# Redesigning a nanobody against a Liberibacter PD-(D/E)XK nuclease family protein

The target is a PD-(D/E)XK nuclease family protein from Liberibacter, possibly a single domain of it. Its site is a largely hydrophobic set of strands and a neighboring loop, approached here by a 122-residue nanobody.

Target sequence: MFYKKHILVSGRIDQISISQKNIFIFEYKTHHHVPEEIECIPSSHIAQLSIYEKILKDSYPDKSLTCLLIYVSQPKIFIIPQDKLNKAFAEIETTIS

Starting nanobody: QVQLQESGGGLVQAGGSLRLSCAASGSDLSYSIMGWYRQAPGKEREFVATIDFALGTAYADSVKGRFTISRDNAKNTVYLQMNSLKPEDTAVYYCAVLNFTPGTPVSSYTYWGQGTQVTVSS

Structure prediction before any mutation:
Amino acid sequence: MFYKKHILVSGRIDQISISQKNIFIFEYKTHHHVPEEIECIPSSHIAQLSIYEKILKDSYPDKSLTCLLIYVSQPKIFIIPQDKLNKAFAEIETTIS
Amino acid sequence: QVQLQESGGGLVQAGGSLRLSCAASGSDLSYSIMGWYRQAPGKEREFVATIDFALGTAYADSVKGRFTISRDNAKNTVYLQMNSLKPEDTAVYYCAVLNFTPGTPVSSYTYWGQGTQVTVSS
């Protein structure tokens, strides 16, 4: 299934790192309140990660994907689990249609 | 368990340059994110720059175009090249290392250096 072009807004190339076994997708937040725990992360903060994860999962099914959300002000790192990525992506699809 | 040693601070005139170094030891840093933070007197510590293990970078708006972060993974060392220094850059600069284990949902531990003073005179 093709995604609409405006859903696939260009991201910064330095947000994605591809190696033989692994894909790491990085999202930096510089001016945002830092959530205390993963359940408190707004879906809007992982929206771009969810889009890239979906595209890259389809393109590289044999590689491990890890999505990192980095709040620089503390700092704090979250590894975003698949269920939160799926939820954020589904919310994007419903708001665009 | 991560030990951090900063160096390279000092006194410099406005418009000048300094290069900070921070050597990290004591743990596997393959999946580390390294960064620089600074604290001026009477102010809260603020973000300056980070570099991830895949060499992606992020900068505070106030330093973009003037500061460059880099890392040497063979030496476990992070650098901050500071050009076009302004009196407003005067602060203690702290190295930070965020270490994490892939495949876990838990956030990383942050390790801090003792800091190195940078003073920019007009």
């Amino acid at each position: 299934m093709f995604y609409k072009k405006h859903i696939l807004v260009s991201g910064r190339i330095d947000q994605i790192s591809i190696s033989q076994k692994n894909i790491f997708i990085f999202e930096y937040k510089t001016h945002h309140h830092v959530p205390e725990e993963i359940e408190c992360i707004p879906s809007s903060h992982i929206a771009q990660l969810s889009i890239y994860e979906k595209i890259l999962k389809d393109s590289y099914p044999d590689k491990s994907l890890t999505c990192l959300l980095i709040y620089v002000s503390q700092p704090k790192i979250f590894i975003i689990p698949q269920d939160k990525l799926n939820k954020a992506f589904a919310e994007i699809e419903t708001t665009i249609s | 368990q991560v030990q951090l040693q900063e160096s390279g601070g000092g006194l410099v005139q406005a418009g000048g340059s300094l290069r900070l170094s921070c050597a990290a030891s004591g743990s596997d840093l393959s999946y580390s994110i390294m960064g620089w933070y600074r604290q001026a007197p009477g102010k809260e510590r603020e973000f300056v720059a980070t570099i991830d293990f895949a060499l992606g970078t992020a900068y505070a708006d106030s330093v973009k175009g003037r500061f460059t972060i880099s890392r040497d993974n063979a030496k476990n060392t992070v650098y901050l090249q500071m050009n076009s220094l302004k009196p407003e850059d005067t602060a203690v600069y702290y190295c930070a290392v965020l270490n994490f284990t892939p495949g876990t949902p838990v956030s990383s531990y942050t390790y801090w250096g003792q800091g190195t003073q940078v003073t920019v005179s007009s």

Numbering is sequential along each chain and follows no antibody scheme. Structures and outcomes alike were computed, not measured, so every effect reflects a model's assessment of the interface.

At the start, CDR1 and CDR2 covered target Phe24, Phe26, Tyr28, Leu68, Ile70 and Ile77. CDR3 met target Leu68, Pro75, Ile77 and Ile79, and the framework lay against target Val72 and Pro75. Each mutant was built on the running best and compared with it.

## T57P

Binder Thr57, in CDR2, only grazed target Arg12 and Asp14. Proline brought a predicted loss and was dropped. It made no lasting contact, and its ring may have constrained the backbone unhelpfully.

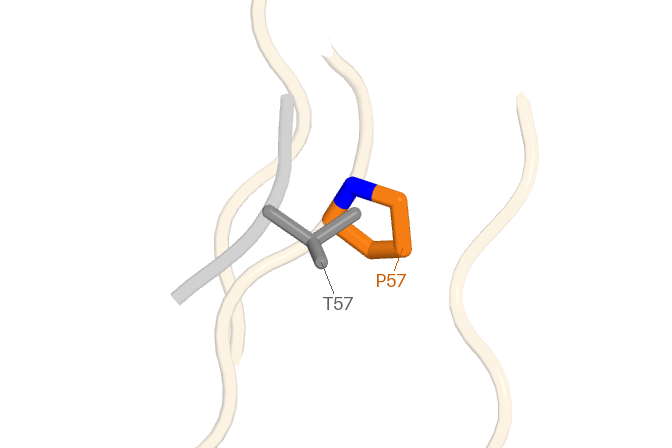
T57P, with no target residue near enough to draw; close-ups show old side chains in gray, new ones in orange and target residues in blue. Throughout, dashed lines are the polar contacts of just the one model drawn; the text goes by what most predictions agree on, which may be fewer bonds.

## F100Y and S107D

In CDR3, Phe100 rested on target Leu68 and Ile79, while Ser107 brushed target Lys76 and Ile77. Predicted affinity hardly moved, and neither replacement was kept. Tyr100 retained the hydrophobic contacts, suggesting room for a hydroxyl, while Asp107 found no partner.

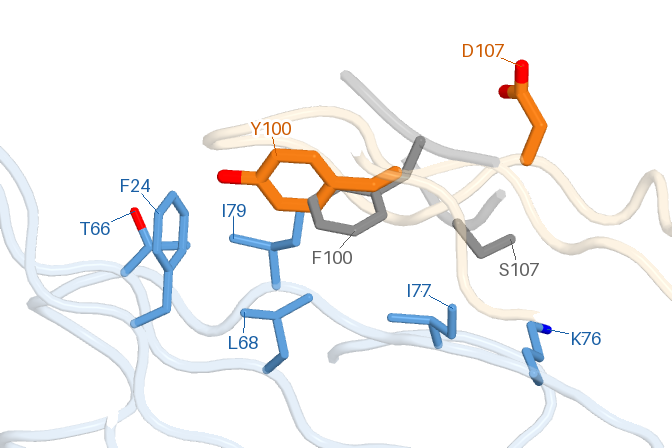
F100Y and S107D, with target Phe24, Leu68, Lys76, Ile77 and Ile79.

## D52N

Asp52, in CDR2, lay against target Phe26 and hydrogen-bonded to target Tyr28. The replacement was computed to be favorable and became the running best. Asn52 kept both interactions and added a hydrogen bond to target Gln15. A neutral amide probably costs less to bury beside an aromatic ring than a carboxylate, and it can donate hydrogen bonds as well as accept them.

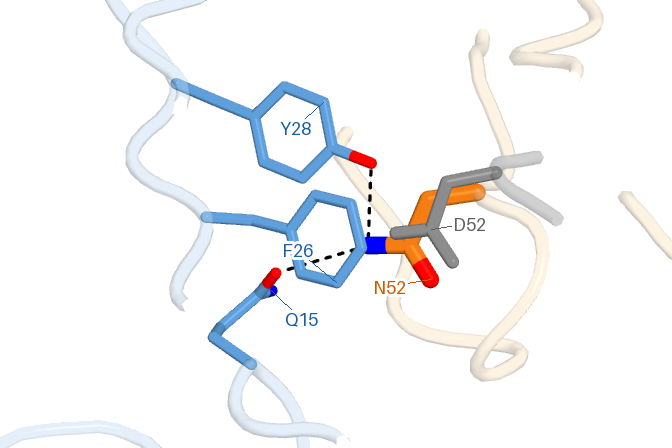
D52N, with target Gln15, Phe26 and Tyr28.

## A54V, G56N and S107E

Binder Ala54 touched target Phe26, the Gly56 backbone bonded to target Tyr28, and Ser107 had no regular partner. This mutant ranked worse and was discarded. Val54 also reached target Ser17, Asn56 bonded to target Asp14 instead, and Glu107 stayed free. Binder Tyr37, Asn52 and Phe100 each lost an interaction, hinting at a shifted fit that could not be pinned on one replacement.

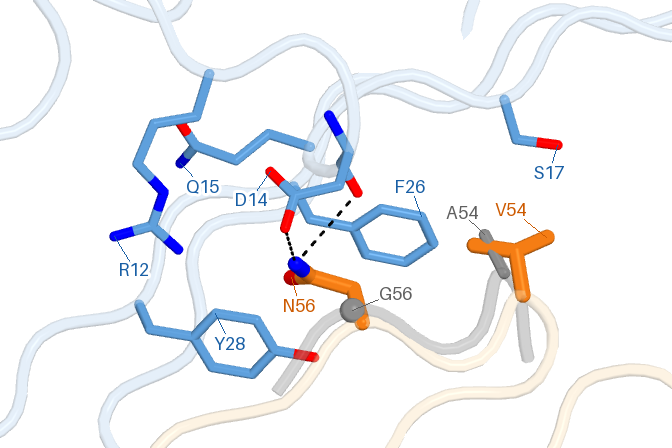
G56N and A54V, with target Asp14, Gln15, Ser17, Phe26 and Tyr28.

## S107E

Ser107, still unengaged in CDR3, was changed alone. Predicted affinity stayed level, so serine remained. Glutamate made no contact either, which suggested that the preceding loss arose in CDR2.

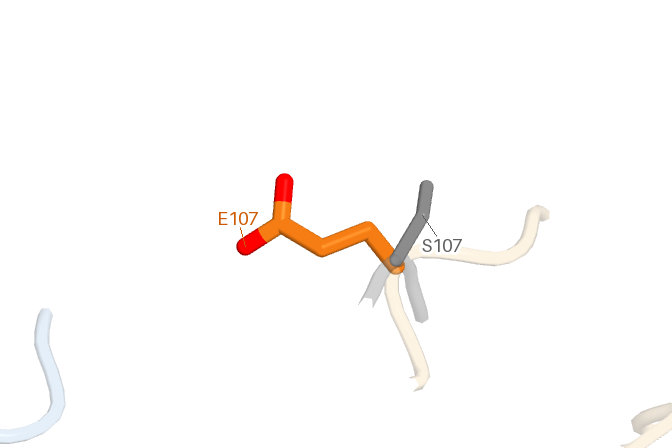
S107E, with no target residue close enough to show.

## A58L and V106G

Ala58 in CDR2 contacted target Tyr28, and Val106 in CDR3 skimmed target Ile79. The pair gave a predicted gain, and both were carried forward.

Leu58 offered the tyrosine a larger hydrophobic surface. Gly106 formed a backbone-to-backbone hydrogen bond with target Ile79, and binder Ser108 did likewise with target Ile77. Binder Pro105 and Ser107 settled against target Pro81 and Phe78, although Gly56 lost its bond to target Tyr28. Removing the branched valine plausibly let CDR3 pair with the target strand, but neither replacement was tested alone.

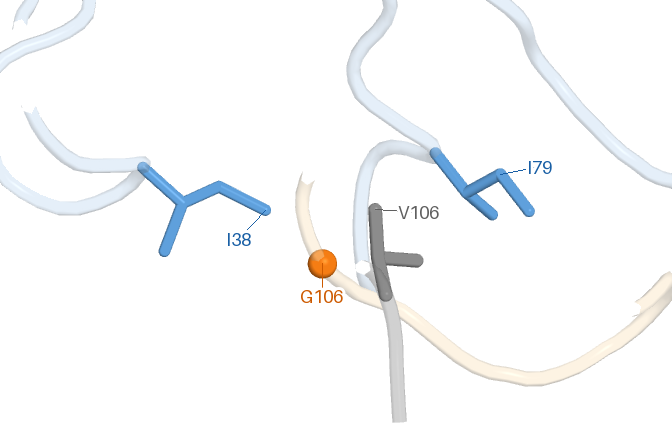
V106G, with target Ile38 and Ile79 and the old binder laid onto the new pose.

## F53Y and G103S

Phe53 in CDR2 sat against target Phe24 and Phe26, and Gly103 in CDR3 lightly touched target Thr66. Predicted affinity fell, and the running best stood. Tyr53 added a hydrogen bond to target Ser17 and Ser103 bonded to target Thr66, but binder Ala54 lost its hold on target Gln15 and Phe26. The new polar bonds may not have repaid that disturbance.

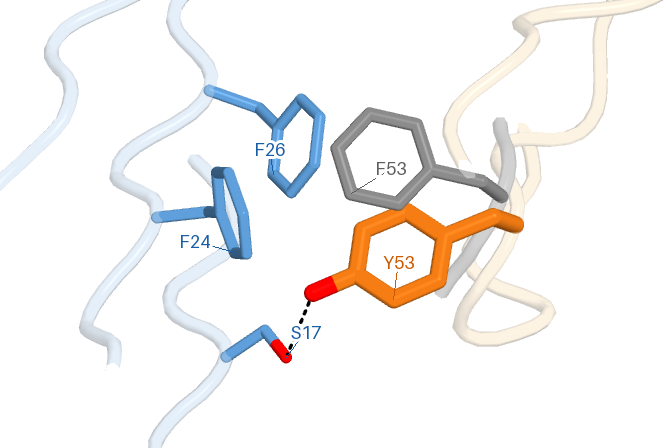
F53Y, with target Ser17, Phe24 and Phe26.

## L98I and S107T

In CDR3, Leu98 spanned target Pro75, Lys76 and Ile77, while Ser107 met target Lys76 and Phe78. These replacements were predicted to destabilize the complex and were not kept. Ile98 lost the lysine, Thr107 disengaged, and binder Ser108 loosened from target Ile77. Both new side chains branch near the backbone, which may have hindered a close approach to the strand.

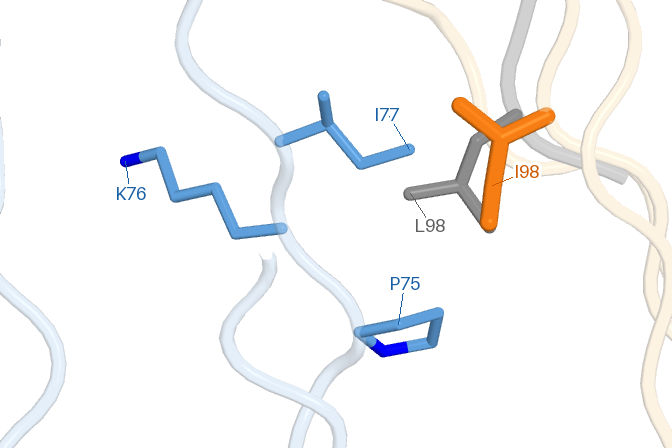
L98I, with target Pro75, Lys76 and Ile77.

## F53H and P102E

Binder Phe53 contacted target Phe24 and Phe26, and Pro102 in CDR3 shared the first of those rings. The result was a predicted loss, so both were retained. His53 and Glu102 touched the same residues, but their more polar side chains probably suited the aromatic patch less well. Binder Ala54 again lost its contacts.

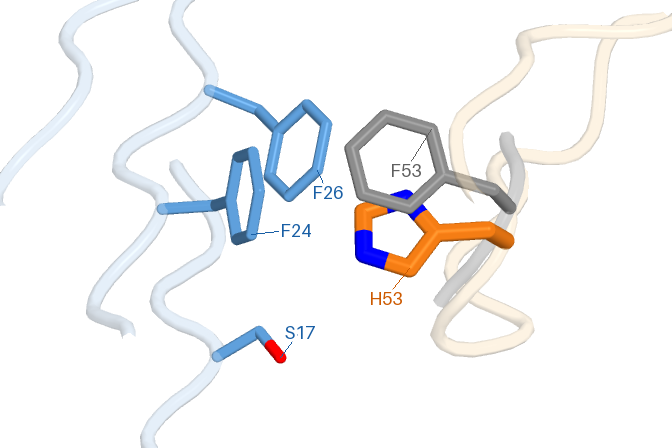
F53H, with target Ser17, Phe24 and Phe26.

## P105L and T110E

In CDR3, Pro105 leaned on target Pro81, while Thr110 lay against target Pro75 and bonded to its backbone. The mutant was computed to be unfavorable and was set aside. Leu105 lost contact, Glu110 kept only a glancing one, and binder Ser107 and Ser108 also gave up interactions. CDR3 appeared to have loosened at both ends of the strand pairing.

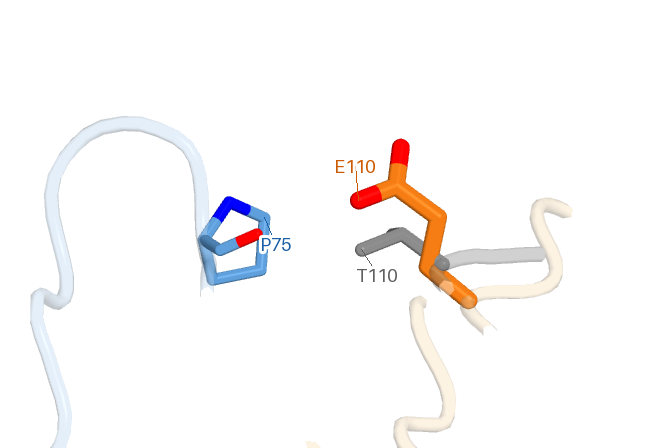
T110E, with target Pro75.

## G56N, T57A and S108G

In CDR2, Gly56 grazed target Gln15 and Tyr28, and Thr57 had no lasting contact. In CDR3, Ser108 touched target Ile77 and bonded to it through both backbone and side chain. Predicted affinity rose, and all three entered the running best.

Asn56 rested against target Asp14, Ala57 stayed free, and Gly108 preserved the backbone bond. Binder Phe100 now also reached target Phe24 and Ile77, while binder Ile33 moved from target Ile77 to Phe26 and Ala54 disengaged. Glycine may have let CDR3 sit closer, though the credit belonged to the set.

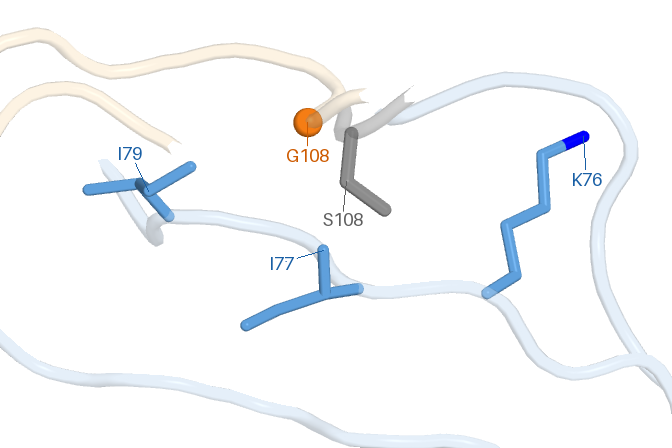
S108G, with target Lys76, Ile77 and Ile79.

## T104G and G106P

In CDR3, Thr104 brushed target Ile79, and Gly106 was paired with that residue's backbone. This combination ranked worse and was dropped. Gly104 made no contact, while Pro106 kept the pairing and reached target Ile38. However, binder Gly103 lost its backbone bond to target Thr66 and Pro105 left target Pro81, suggesting a reshaped loop tip.

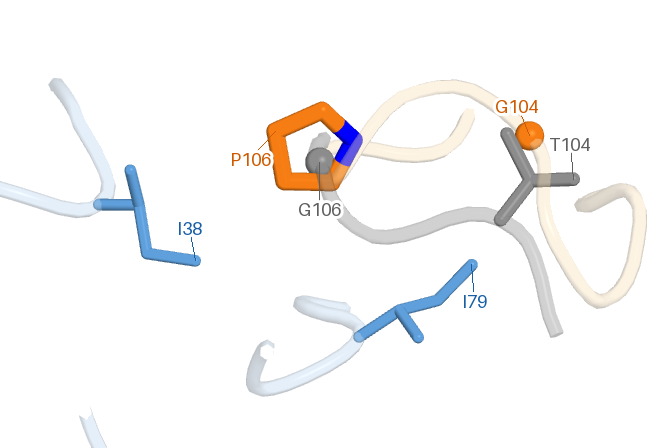
G106P and T104G, with target Ile38 and Ile79.

## N56S and P105V

Binder Asn56 touched target Asp14, and Pro105 touched target Pro81. There was no clear predicted change, and the running best stayed. Ser56 added a bond to the backbone of target Asp14 and Val105 kept the proline contact, while binder Gly103 lost its bond to target Thr66. Both positions seemed to tolerate a compact substitute.

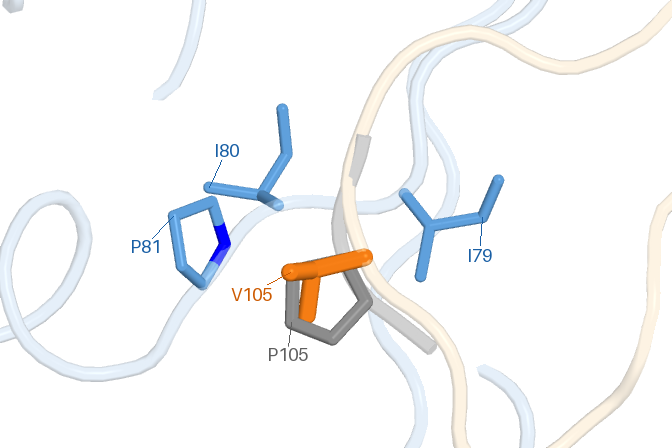
P105V, with target Ile79, Ile80 and Pro81.

## G108N

Gly108 in CDR3 was paired with the backbone of target Ile77. Asparagine caused a large predicted loss and was rejected. Its side chain touched and bonded to that isoleucine, but the backbone pairing disappeared at both binder positions 106 and 108. Binder Ser107 left target Phe78, and Thr110 lost its bond to target Pro75. Since serine and glycine had both allowed pairing, asparagine was probably too bulky and wedged the chains apart.

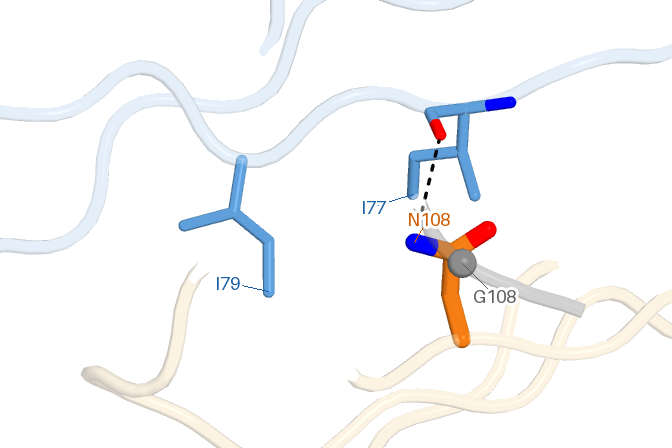
G108N, with target Ile77 and Ile79.

## N52I, F100H and Y109F

Binder Asn52 contacted target Phe26 and bonded to target Tyr28. Phe100 lay among target Phe24, Leu68, Ile77 and Ile79, and Tyr109 skimmed that same Ile77. Predicted affinity fell, and none was adopted. Ile52 could not make the hydrogen bond, His100 put a polar ring among the same hydrophobic neighbors, and Phe109 had no partner. Either of the first two could account for the loss.

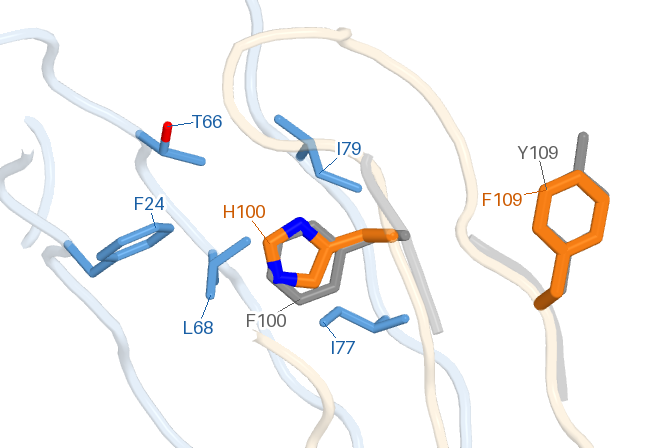
F100H and Y109F, with target Phe24, Thr66, Leu68, Ile77 and Ile79.

## N56K

Asn56 in CDR2 rested against target Asp14. Lysine was computed to be neutral and was not kept. It lay against target Gln15 and formed no salt bridge with the aspartate, consistent with a permissive position at the rim.

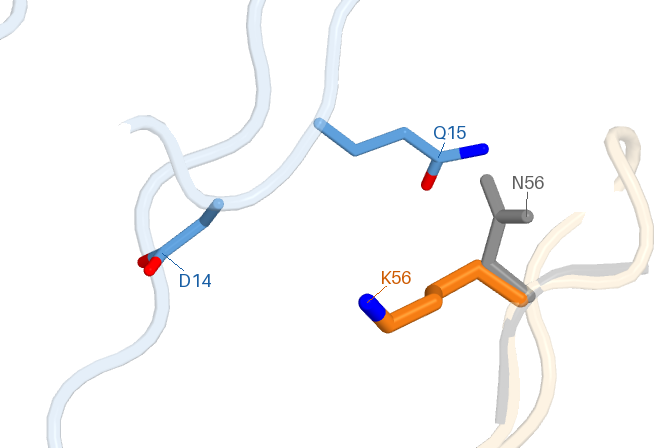
N56K, with target Asp14 and Gln15.

## T104D

Thr104 in CDR3 had only slight contact with target Ile79. The mutant ranked worse, so threonine stayed. Asp104 made the same faint contact, and binder Gly103 lost its bond to target Thr66. That bond had also vanished in the neutral N56S and P105V mutant, so the contacts did not fully explain this result.

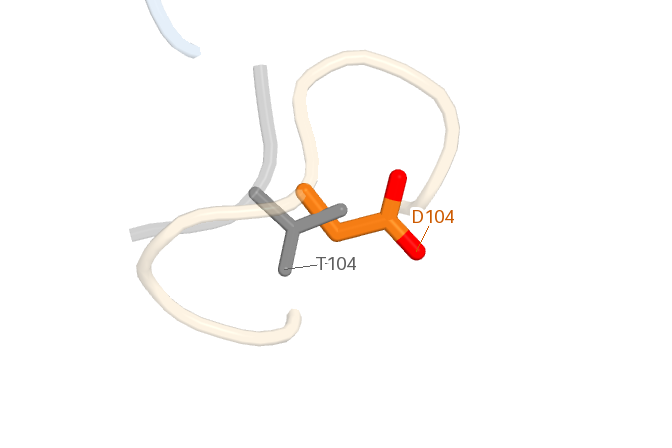
T104D, with no target residue near enough to appear.

## L98I

Binder Leu98, lying across target Pro75, Lys76 and Ile77, was this time replaced alone. The change proved unfavorable in the prediction and was discarded. Ile98 again missed the lysine, and binder Thr110 lost its bond to target Pro75. The two side chains are isomers, so shape probably mattered more than hydrophobicity.

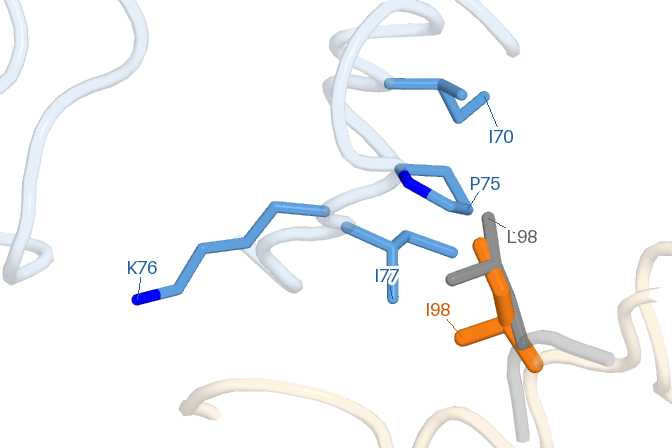
L98I, with target Ile70, Pro75, Lys76 and Ile77.

## N99D and G103Y

In CDR3, Asn99 grazed target Ile77, and the Gly103 backbone bonded to target Thr66. A predicted loss followed, leaving the running best unchanged. Asp99 remained marginal, while Tyr103 traded the backbone bond for contacts with target Asn22 and Ser64, including a hydrogen bond to the former. Binder Leu98 also lost target Lys76. Either the added charge or the bulk at the loop tip may have been responsible.

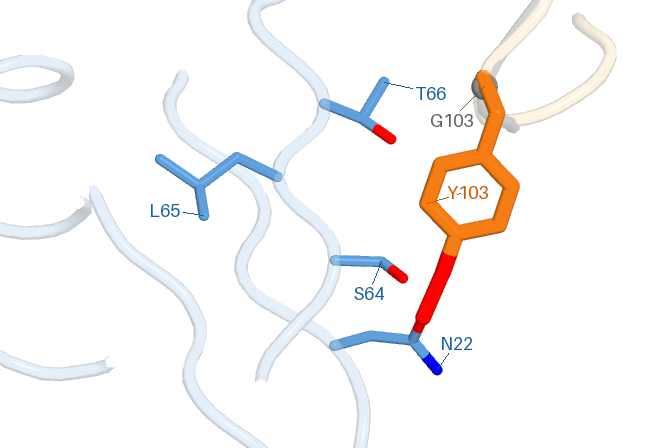
G103Y, with target Asn22, Ser64, Leu65 and Thr66.

## The final design

The overall best carried D52N, G56N, T57A, A58L, V106G and S108G. It ranked far better than the start, with a confidently predicted interface.

Final sequence: QVQLQESGGGLVQAGGSLRLSCAASGSDLSYSIMGWYRQAPGKEREFVATINFALNALYADSVKGRFTISRDNAKNTVYLQMNSLKPEDTAVYYCAVLNFTPGTPGSGYTYWGQGTQVTVSS

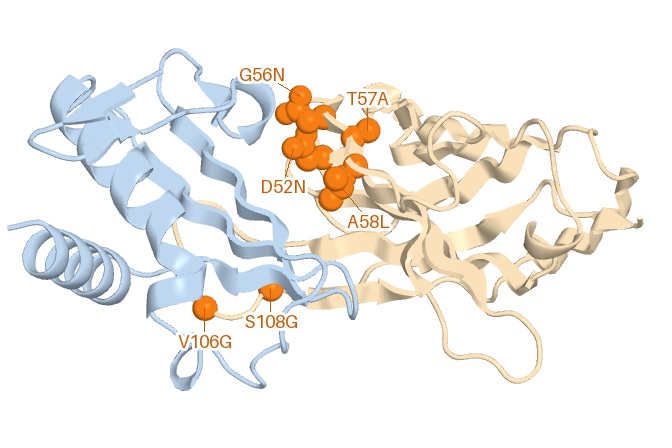
The final complex, with the target in pale blue, the binder in pale orange and side chains that differ from the start as orange spheres.

## What this target wants from a binder

The predictions favored a CDR3 that paired backbone to backbone with target Ile77 and Ile79. Glycines at binder positions 106 and 108 suited this arrangement, and bulk at 108 was the clearest thing to avoid. Binder Thr110 secured one end at target Pro75, and a compact proline or valine at 105 met target Pro81 at the other.

Hydrophobic side chains carried most of the remaining interface. The predictions favored binder Phe53 against target Phe24 and Phe26, Phe100 or possibly tyrosine over target Leu68 and Ile79, and leucine over isoleucine at 98. Binder Leu58 covered target Tyr28, while framework Tyr37, Phe47 and Trp112 held the target's Val72 and Pro75 loop. At binder position 52, a neutral amide able to bond to target Tyr28 was preferred to aspartate.

Binder position 56 accepted varied polar residues. Mutants with histidine at 53 or 100, proline at 57, aspartate at 104 or a side chain at 103 all ranked worse, though most carried other replacements too. Extra side-chain hydrogen bonds did not rescue predicted affinity when the backbone pairing was lost.